Mutating a nanobody against a Bacilli DUF2922 protein

The target is a DUF2922 domain-containing protein from Bacilli, possibly represented here by just one domain. The site spans a helix, neighboring strands and the loops between them.

Target sequence: MTSVLEMKFEAANGKILTLSLNDPKPNLTSTDVSNAMQMIINQDVFHLDGAPLAGVKQARLIDKTITDIL

Starting nanobody: QVQLQESGGGLVQAGGSLRLSCAASGRTSSVSFMGWFRQAPGKEREFVATIRWSNGNTYYTDSVKGRFTISRDNAKNTVYLQMNSLKPDDTAVYYCAAIRLLTLFTPPDEKRYYWGQGTQVTVSS

Computed backbone of the complex, before any changes:
């Protein structure tokens, strides 16, 4: 089983940045993810067309299980 | 519920200056950014400038850097846009915008963006 944490941010100009983290720490809570996303916004290291990240849009944990049939 | 009131638009000759103001009222404690967008006829609304309210950092689209300056008065919840060296291409309706801090715990029906009514800026050649 593999997991991806997908985090969507909205920049101040309305554009969306998606960051993905492969195989995130197990047992992440909504609070853990929210705090991490806010930390990323506050670090001010991502800009889209001159606009900073301004808020959290969405986060989801995507689990994938691959079963070989053959 | 954030209300935004813009002022300061008008007609100006190319090379001139204007100063826009936008005052926020209502539930302003959660506003994380205030700034300006503009929309010329037949074009999409575009980002111009914004201030991060927590630290006062300013951000500009490339076409206005060095000509426009965004500033604030924290006590009045007011943002200003000083527009210098105006060009005909700056002609647009200028909208004040406020962006609320929304987290994953914010009720789903809370608005993220609030907009003013717009103020016309016309730059004659």
């Amino acid at each position: 089983m593999t997991s991806v944490l997908e985090m969507k941010f909205e920049a101040a100009n309305g554009k969306i940045l998606t960051l993905s983290l492969n195989d995130p720490k197990p047992n992440l809570t909504s609070t853990d993810v929210s705090n991490a996303m806010q930390m990323i916004i506050n670090q001010d290291v991502f800009h889209l067309d001159g606009a900073p990240l301004a808020g959290v849009k969405q986060a989801r944990l995507i689990d994938k299980t691959i079963t070989d049939i053959l | 519920q954030v209300q935004l009131q813009e002022s300061g638009g008008g007609l100006v000759q190319a090379g001139g200056s204007l100063r826009l103001s936008c005052a926020a009222s209502g539930r302003t404690s959660s506003v994380s950014f205030m700034g300006w967008f503009r929309q010329a006829p037949g074009k999409e609304r575009e980002f111009v400038a914004t201030i991060r309210w927590s630290n006062g950092n300013t951000y500009y689209t490339d076409s206005v850097k060095g000509r426009f300056t965004i500033s604030r008065d924290n006590a009045k919840n007011t943002v200003y846009l000083q527009m210098n060296s105006l060009k005909p291409d700056d002609t647009a309706v200028y909208y004040c915008a406020a962006i609320r801090l929304l987290t994953l715990f914010t009720p789903p029906d809370e608005k993220r963006y609030y907009w003013g009514q717009g103020t016309q800026v016309t730059v004659s050649s």

Numbering is sequential along each chain and follows no antibody scheme. All structures and effects come from computational prediction of the interface, not from measurement. Each variant is made from and compared with the parent sequence, the best design so far.

1. What does S32L/F33L/L102I do to the starting nanobody? Predicted affinity decreases. In the parent sequence, binder Phe33 in CDR1 lies against target Pro52, Leu53 and Ala54, while binder Ser32 and Leu102 only graze the target. The variant cannot be placed reliably, so contacts do not reveal which mutation matters.

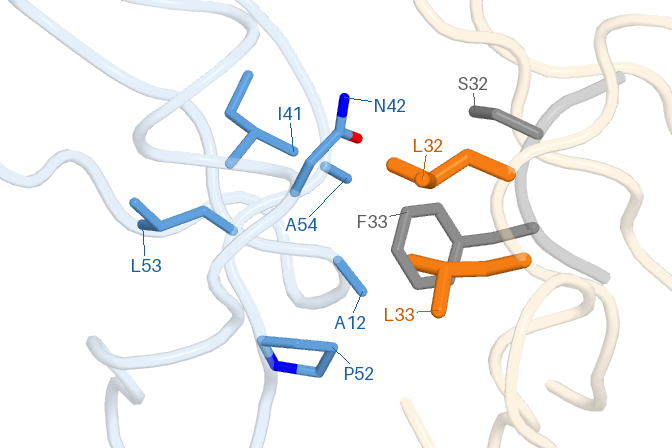
S32L and F33L near target Pro52, Leu53 and Ala54, with old side chains gray, new ones orange and target residues blue. Dashes in these pictures mark polar contacts in a single prediction; a bond that most other predictions lack is treated as absent in the text.

2. How does L101I, in CDR3, compare? Predicted affinity is essentially unchanged, and the parent sequence stays. Binder Leu101 just brushes target Gln38, and its isomer isoleucine makes no lasting contact, so there is probably little to lose.

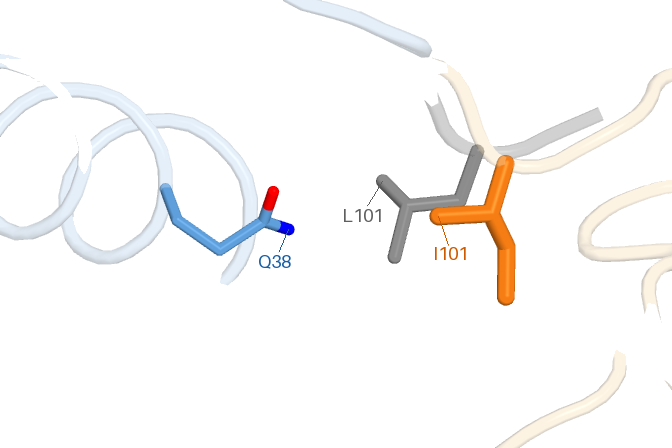
L101I beside target Gln38.

3. What follows from Y59Q/I99V? Predicted affinity is much lower. Binder Tyr59 in CDR2 hydrogen-bonds to target Asp44 and rests against Asp44, His47 and Pro52; binder Ile99 covers target Ala12 and Ala54. No dependable pose emerges for the variant. Glutamine lacks the ring and valine is shorter, so either could cost packing.

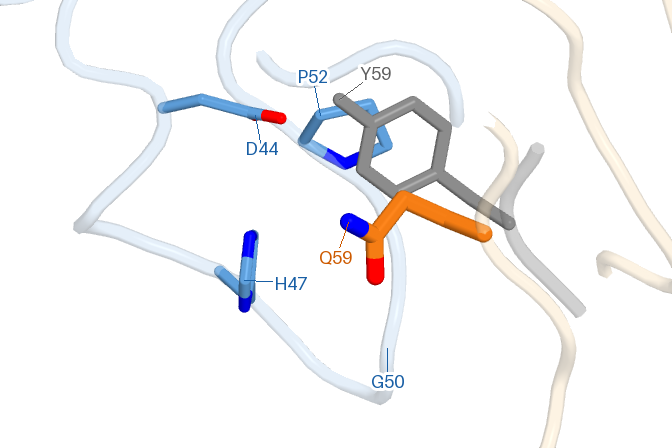
Y59Q with target Asp44, His47 and Pro52.

4. And N57Q/Y59V, both in CDR2? Predicted affinity decreases sharply, and the binding mode is uncertain. Binder Asn57 hardly reaches target Asp44, so suspicion falls on position 59, where valine has neither tyrosine's hydroxyl nor its flat surface. The pair does not isolate that effect.

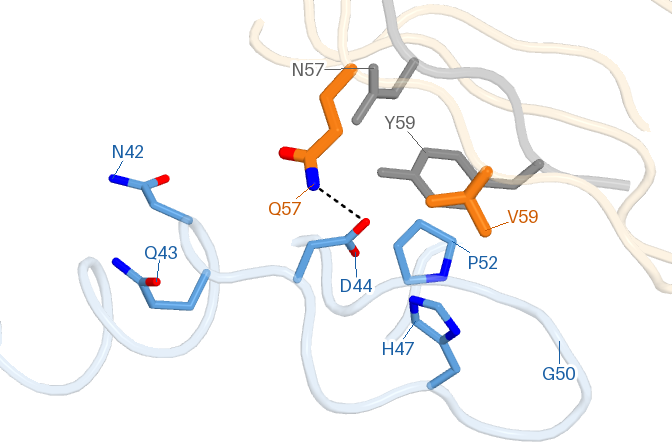
N57Q and Y59V near target Asp44, His47 and Pro52.

5. What is the effect of S32F/L102V? Predicted affinity increases, and this variant becomes the parent sequence. Where serine skimmed target Ala54, binder Phe32 packs against both Ala54 and the helix residue Ile41. At binder position 102, a glancing contact with target Val56 becomes a hydrogen bond between backbones. Added nonpolar burial and closer strand pairing could both contribute.

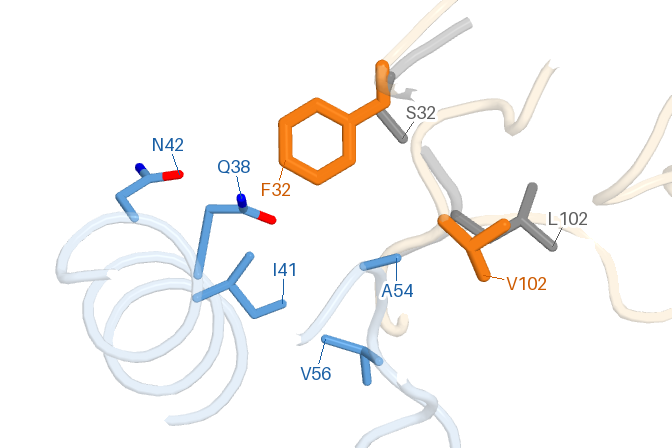
S32F and L102V with target Ile41, Ala54 and Val56.

6. How does L104F fare in CDR3? Predicted affinity is lower. Binder Leu104 nestles among target Val33, Ser34, Val56, Gln58 and Ala59, whereas phenylalanine only brushes Ser34. The backbone bond from binder Val102 to target Val56 also disappears, suggesting that in this background the larger ring displaces the loop.

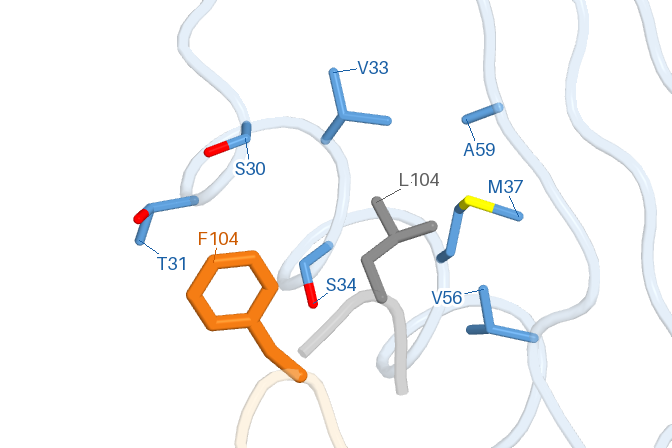
L104F among target Val33, Ser34, Val56 and Ala59.

7. What about F32Y/V102L/R112L? Predicted affinity decreases greatly. Binder Tyr32 keeps target Ile41 and hydrogen-bonds to Asn42, but gives up Ala54. Binder Leu102 loses the backbone bond to target Val56. Binder Leu112 still touches target Glu10 but, being uncharged, cannot form arginine's salt bridge. Any of these losses may outweigh the new hydrogen bond.

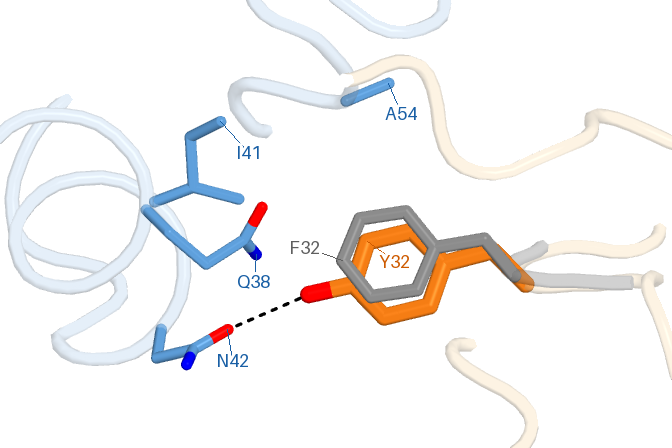
F32Y near target Ile41, Asn42 and Ala54.

8. What happens with F33R alone? Predicted affinity is far lower, and the model finds no convincing placement. Binder Phe33 sits on target Pro52 and Ala54, nonpolar side chains that are probably poor company for a charged arginine.

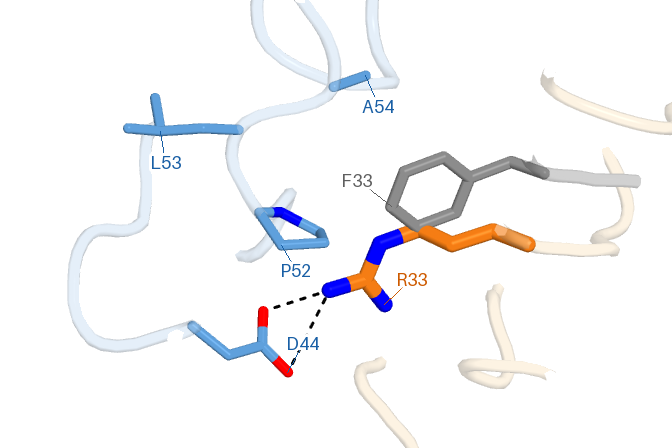
F33R with target Asp44, Pro52, Leu53 and Ala54.

9. How does the combination F33R/L104Y compare with the parent sequence? Again predicted affinity is much lower, with no trustworthy pose. Tyrosine puts a bulky, polar-tipped ring where binder Leu104 meets target Val33, Val56 and Ala59. However, F33R causes a large decrease by itself, so the tyrosine's own effect is unknown.

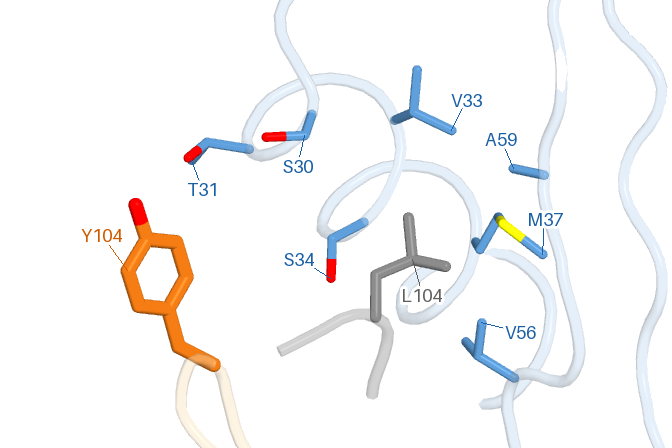
L104Y, laid onto the parent sequence's pose, near target Val33, Ser34, Val56 and Ala59.

10. What comes of R52T/N57H in CDR2? Predicted affinity decreases steeply, and the complex is poorly defined. Binder Arg52 forms a salt bridge with target Asp44, which Asn57 scarcely touches. Threonine lacks arginine's reach and charge, a plausible cause, although the histidine may also contribute.

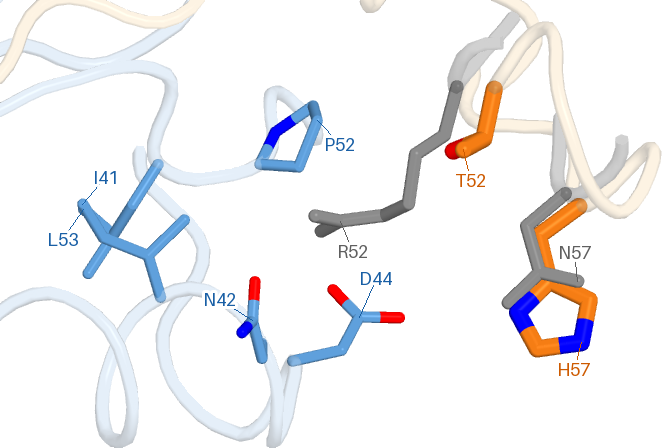
R52T and N57H near target Asn42 and Asp44.

11. Where does F33L/L104F/R112K stand? Its predicted affinity is higher, making it the new parent sequence. Binder Leu33 keeps target Pro52 but releases Ala54, and binder Lys112 preserves the salt bridge to target Glu10. Binder Phe104 packs against target Ser34, Met37, Val56 and Gln58, gaining Met37 while leaving Val33 and Ala59. Elsewhere, binder Arg52 trades its bridge to target Asp44 for a hydrogen bond to the Asn42 backbone, and binder Leu101 reaches target Ile41. Since L104F alone lowers predicted affinity, its partners may shift the fit enough to seat the ring.

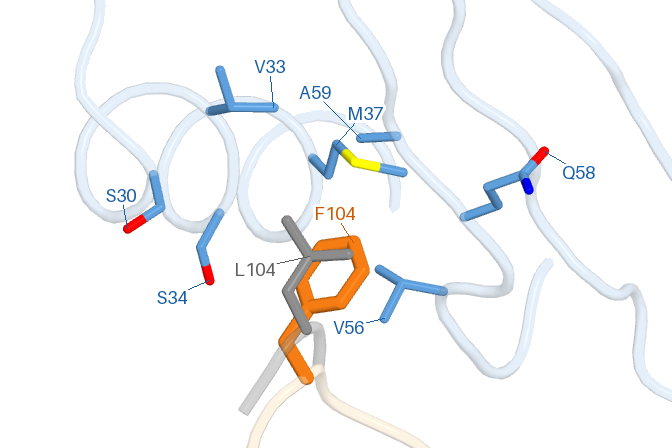
L104F among target Ser34, Met37, Val56 and Gln58.

12. What does Y59W/V102I/Y113S bring? Predicted affinity is far lower. Binder Trp59 still meets target Asp44 and Pro52 but loses His47 and the hydrogen bond to Asp44. Binder Ser113 drops tyrosine's bond to the target Ala12 backbone, and the Lys112 salt bridge goes too. Binder Ile102 retains its backbone bonds to target Ala54 and Val56, so the lost polar contacts seem the likelier cause, even though binder Arg52 regains its bridge to Asp44.

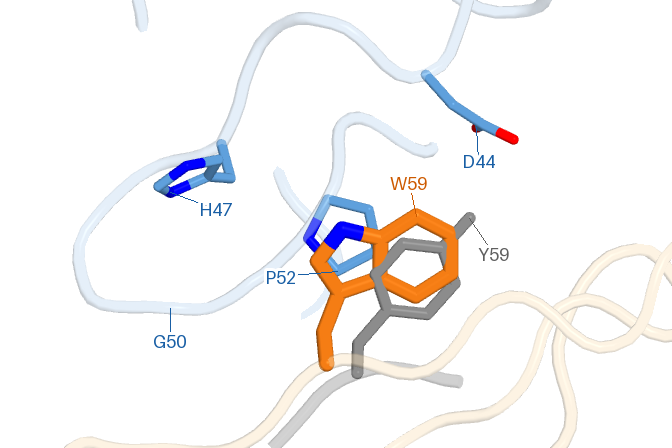
Y59W with target Asp44, His47 and Pro52.

13. What does I99R change in CDR3? Predicted affinity decreases. Binder Ile99 packs against target Ala12; arginine instead contacts Ala54 and forms a salt bridge with Glu10. Binder Lys112 already pairs with that glutamate, so a second charge may add too little to pay for its partial burial.

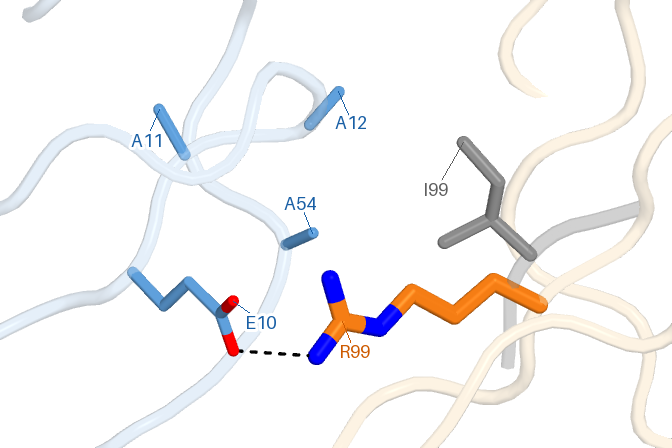
I99R near target Glu10, Ala12 and Ala54.

14. How does V102I/F104L/K112L turn out? Predicted affinity decreases markedly. Binder Ile102 keeps the backbone bond to target Val56 but not Ala54. Binder Leu104 holds target Ser34 and Val56 but misses Met37 and Gln58, and binder Leu112 gives up the salt bridge to target Glu10. This variant cannot separate the three effects.

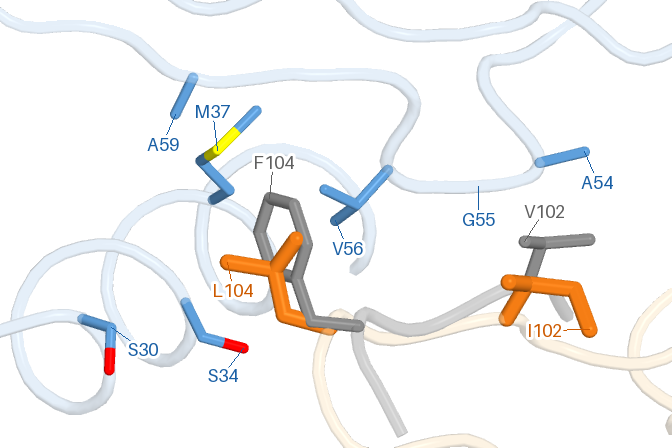
V102I and F104L with target Ser34, Met37, Ala54 and Val56.

15. And K112L by itself? Predicted affinity is much lower. Leucine lies against target Glu10 without balancing its charge, and a new hydrogen bond from binder Tyr113 to the target Gly14 backbone does not compensate. The lost salt bridge is the likely cause, and may explain much of the decrease in variants 7 and 14.

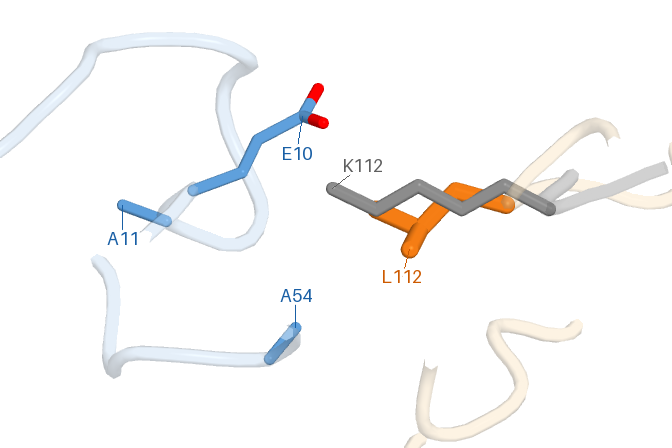
K112L beside target Glu10.

16. What results from F105S in CDR3? Predicted affinity increases, and the mutation is carried forward. Binder Phe105 by now only skims target Ser34, and serine makes no consistent contact. Binder Ile99 also loses target Ala12, so the contacts do not explain the gain. Removing a large, mostly unused hydrophobic group may help the loop settle.

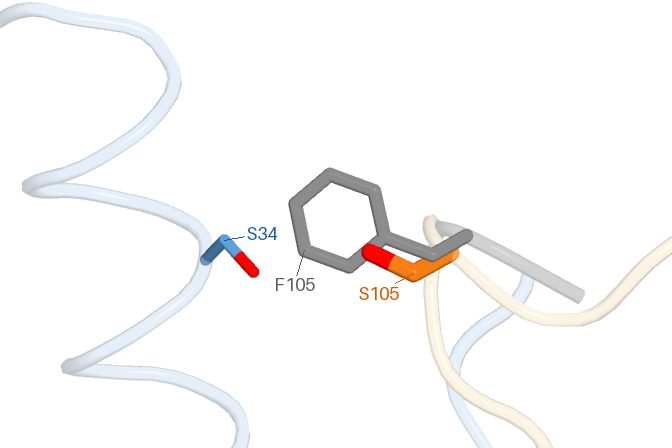
F105S near target Ser34.

17. What does R52L/Y59L do in CDR2? Predicted affinity is far lower, with no reliable binding mode. In the parent sequence, binder Arg52 hydrogen-bonds to the target Asn42 backbone, and binder Tyr59 bonds to target Asp44 while packing against His47 and Pro52. Leucine side chains can make neither bond, which probably leaves this polar edge unanchored.

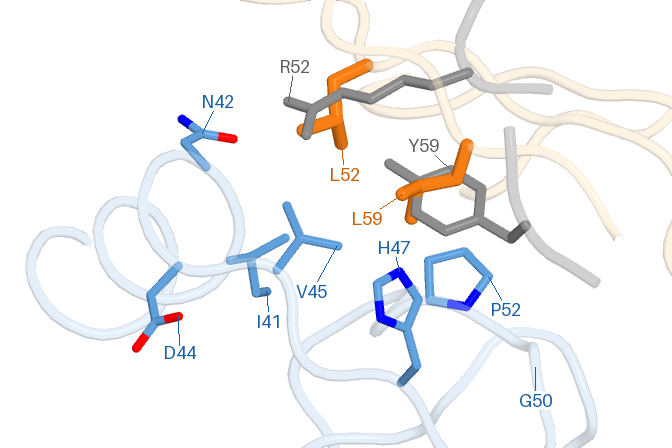
R52L and Y59L near target Asn42, Asp44, His47 and Pro52.

The best design is variant 16, which carries S32F/F33L/L102V/L104F/F105S/R112K relative to the start. Its predicted affinity is much higher than the starting nanobody's, and its modelled interface is moderately confident.

Final nanobody: QVQLQESGGGLVQAGGSLRLSCAASGRTSSVFLMGWFRQAPGKEREFVATIRWSNGNTYYTDSVKGRFTISRDNAKNTVYLQMNSLKPDDTAVYYCAAIRLVTFSTPPDEKKYYWGQGTQVTVSS

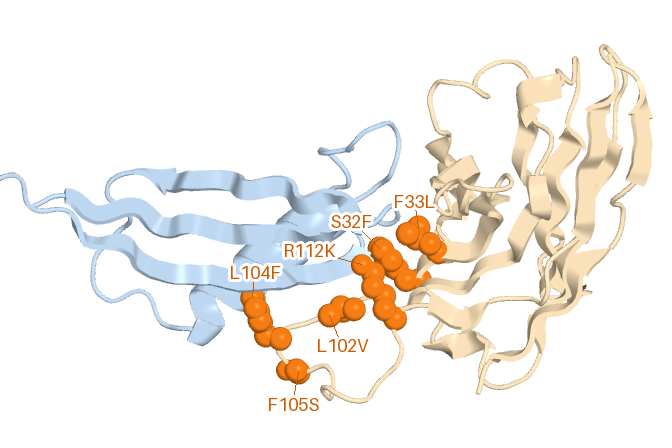
The whole final complex, with the target pale blue, the binder pale orange and side chains that differ from the start as orange spheres.

The predictions favor a nonpolar center with polar anchors around it. In the center, binder Phe32 and Leu101 cover target Ile41 and Ala54, and a nonpolar residue at binder position 33 meets target Pro52. Binder Val102 pairs with the target backbone at Ala54 and Val56. Binder Phe104 fits by target Met37 and Val56, though it is favored only when introduced with Leu33 and Lys112.

Among the anchors, the clearest preference is a positive charge at binder position 112 facing target Glu10. The predictions also favor keeping binder Arg52 near target Asn42 and Asp44, Tyr59 against target Asp44, His47 and Pro52, and Tyr113 by the target Ala12 backbone, although these three are only ever mutated in combinations. At binder position 105, a small polar serine is preferred to phenylalanine. The predictions argue against arginine at binder positions 33 and 99, and against exchanging the polar anchors for purely hydrophobic side chains.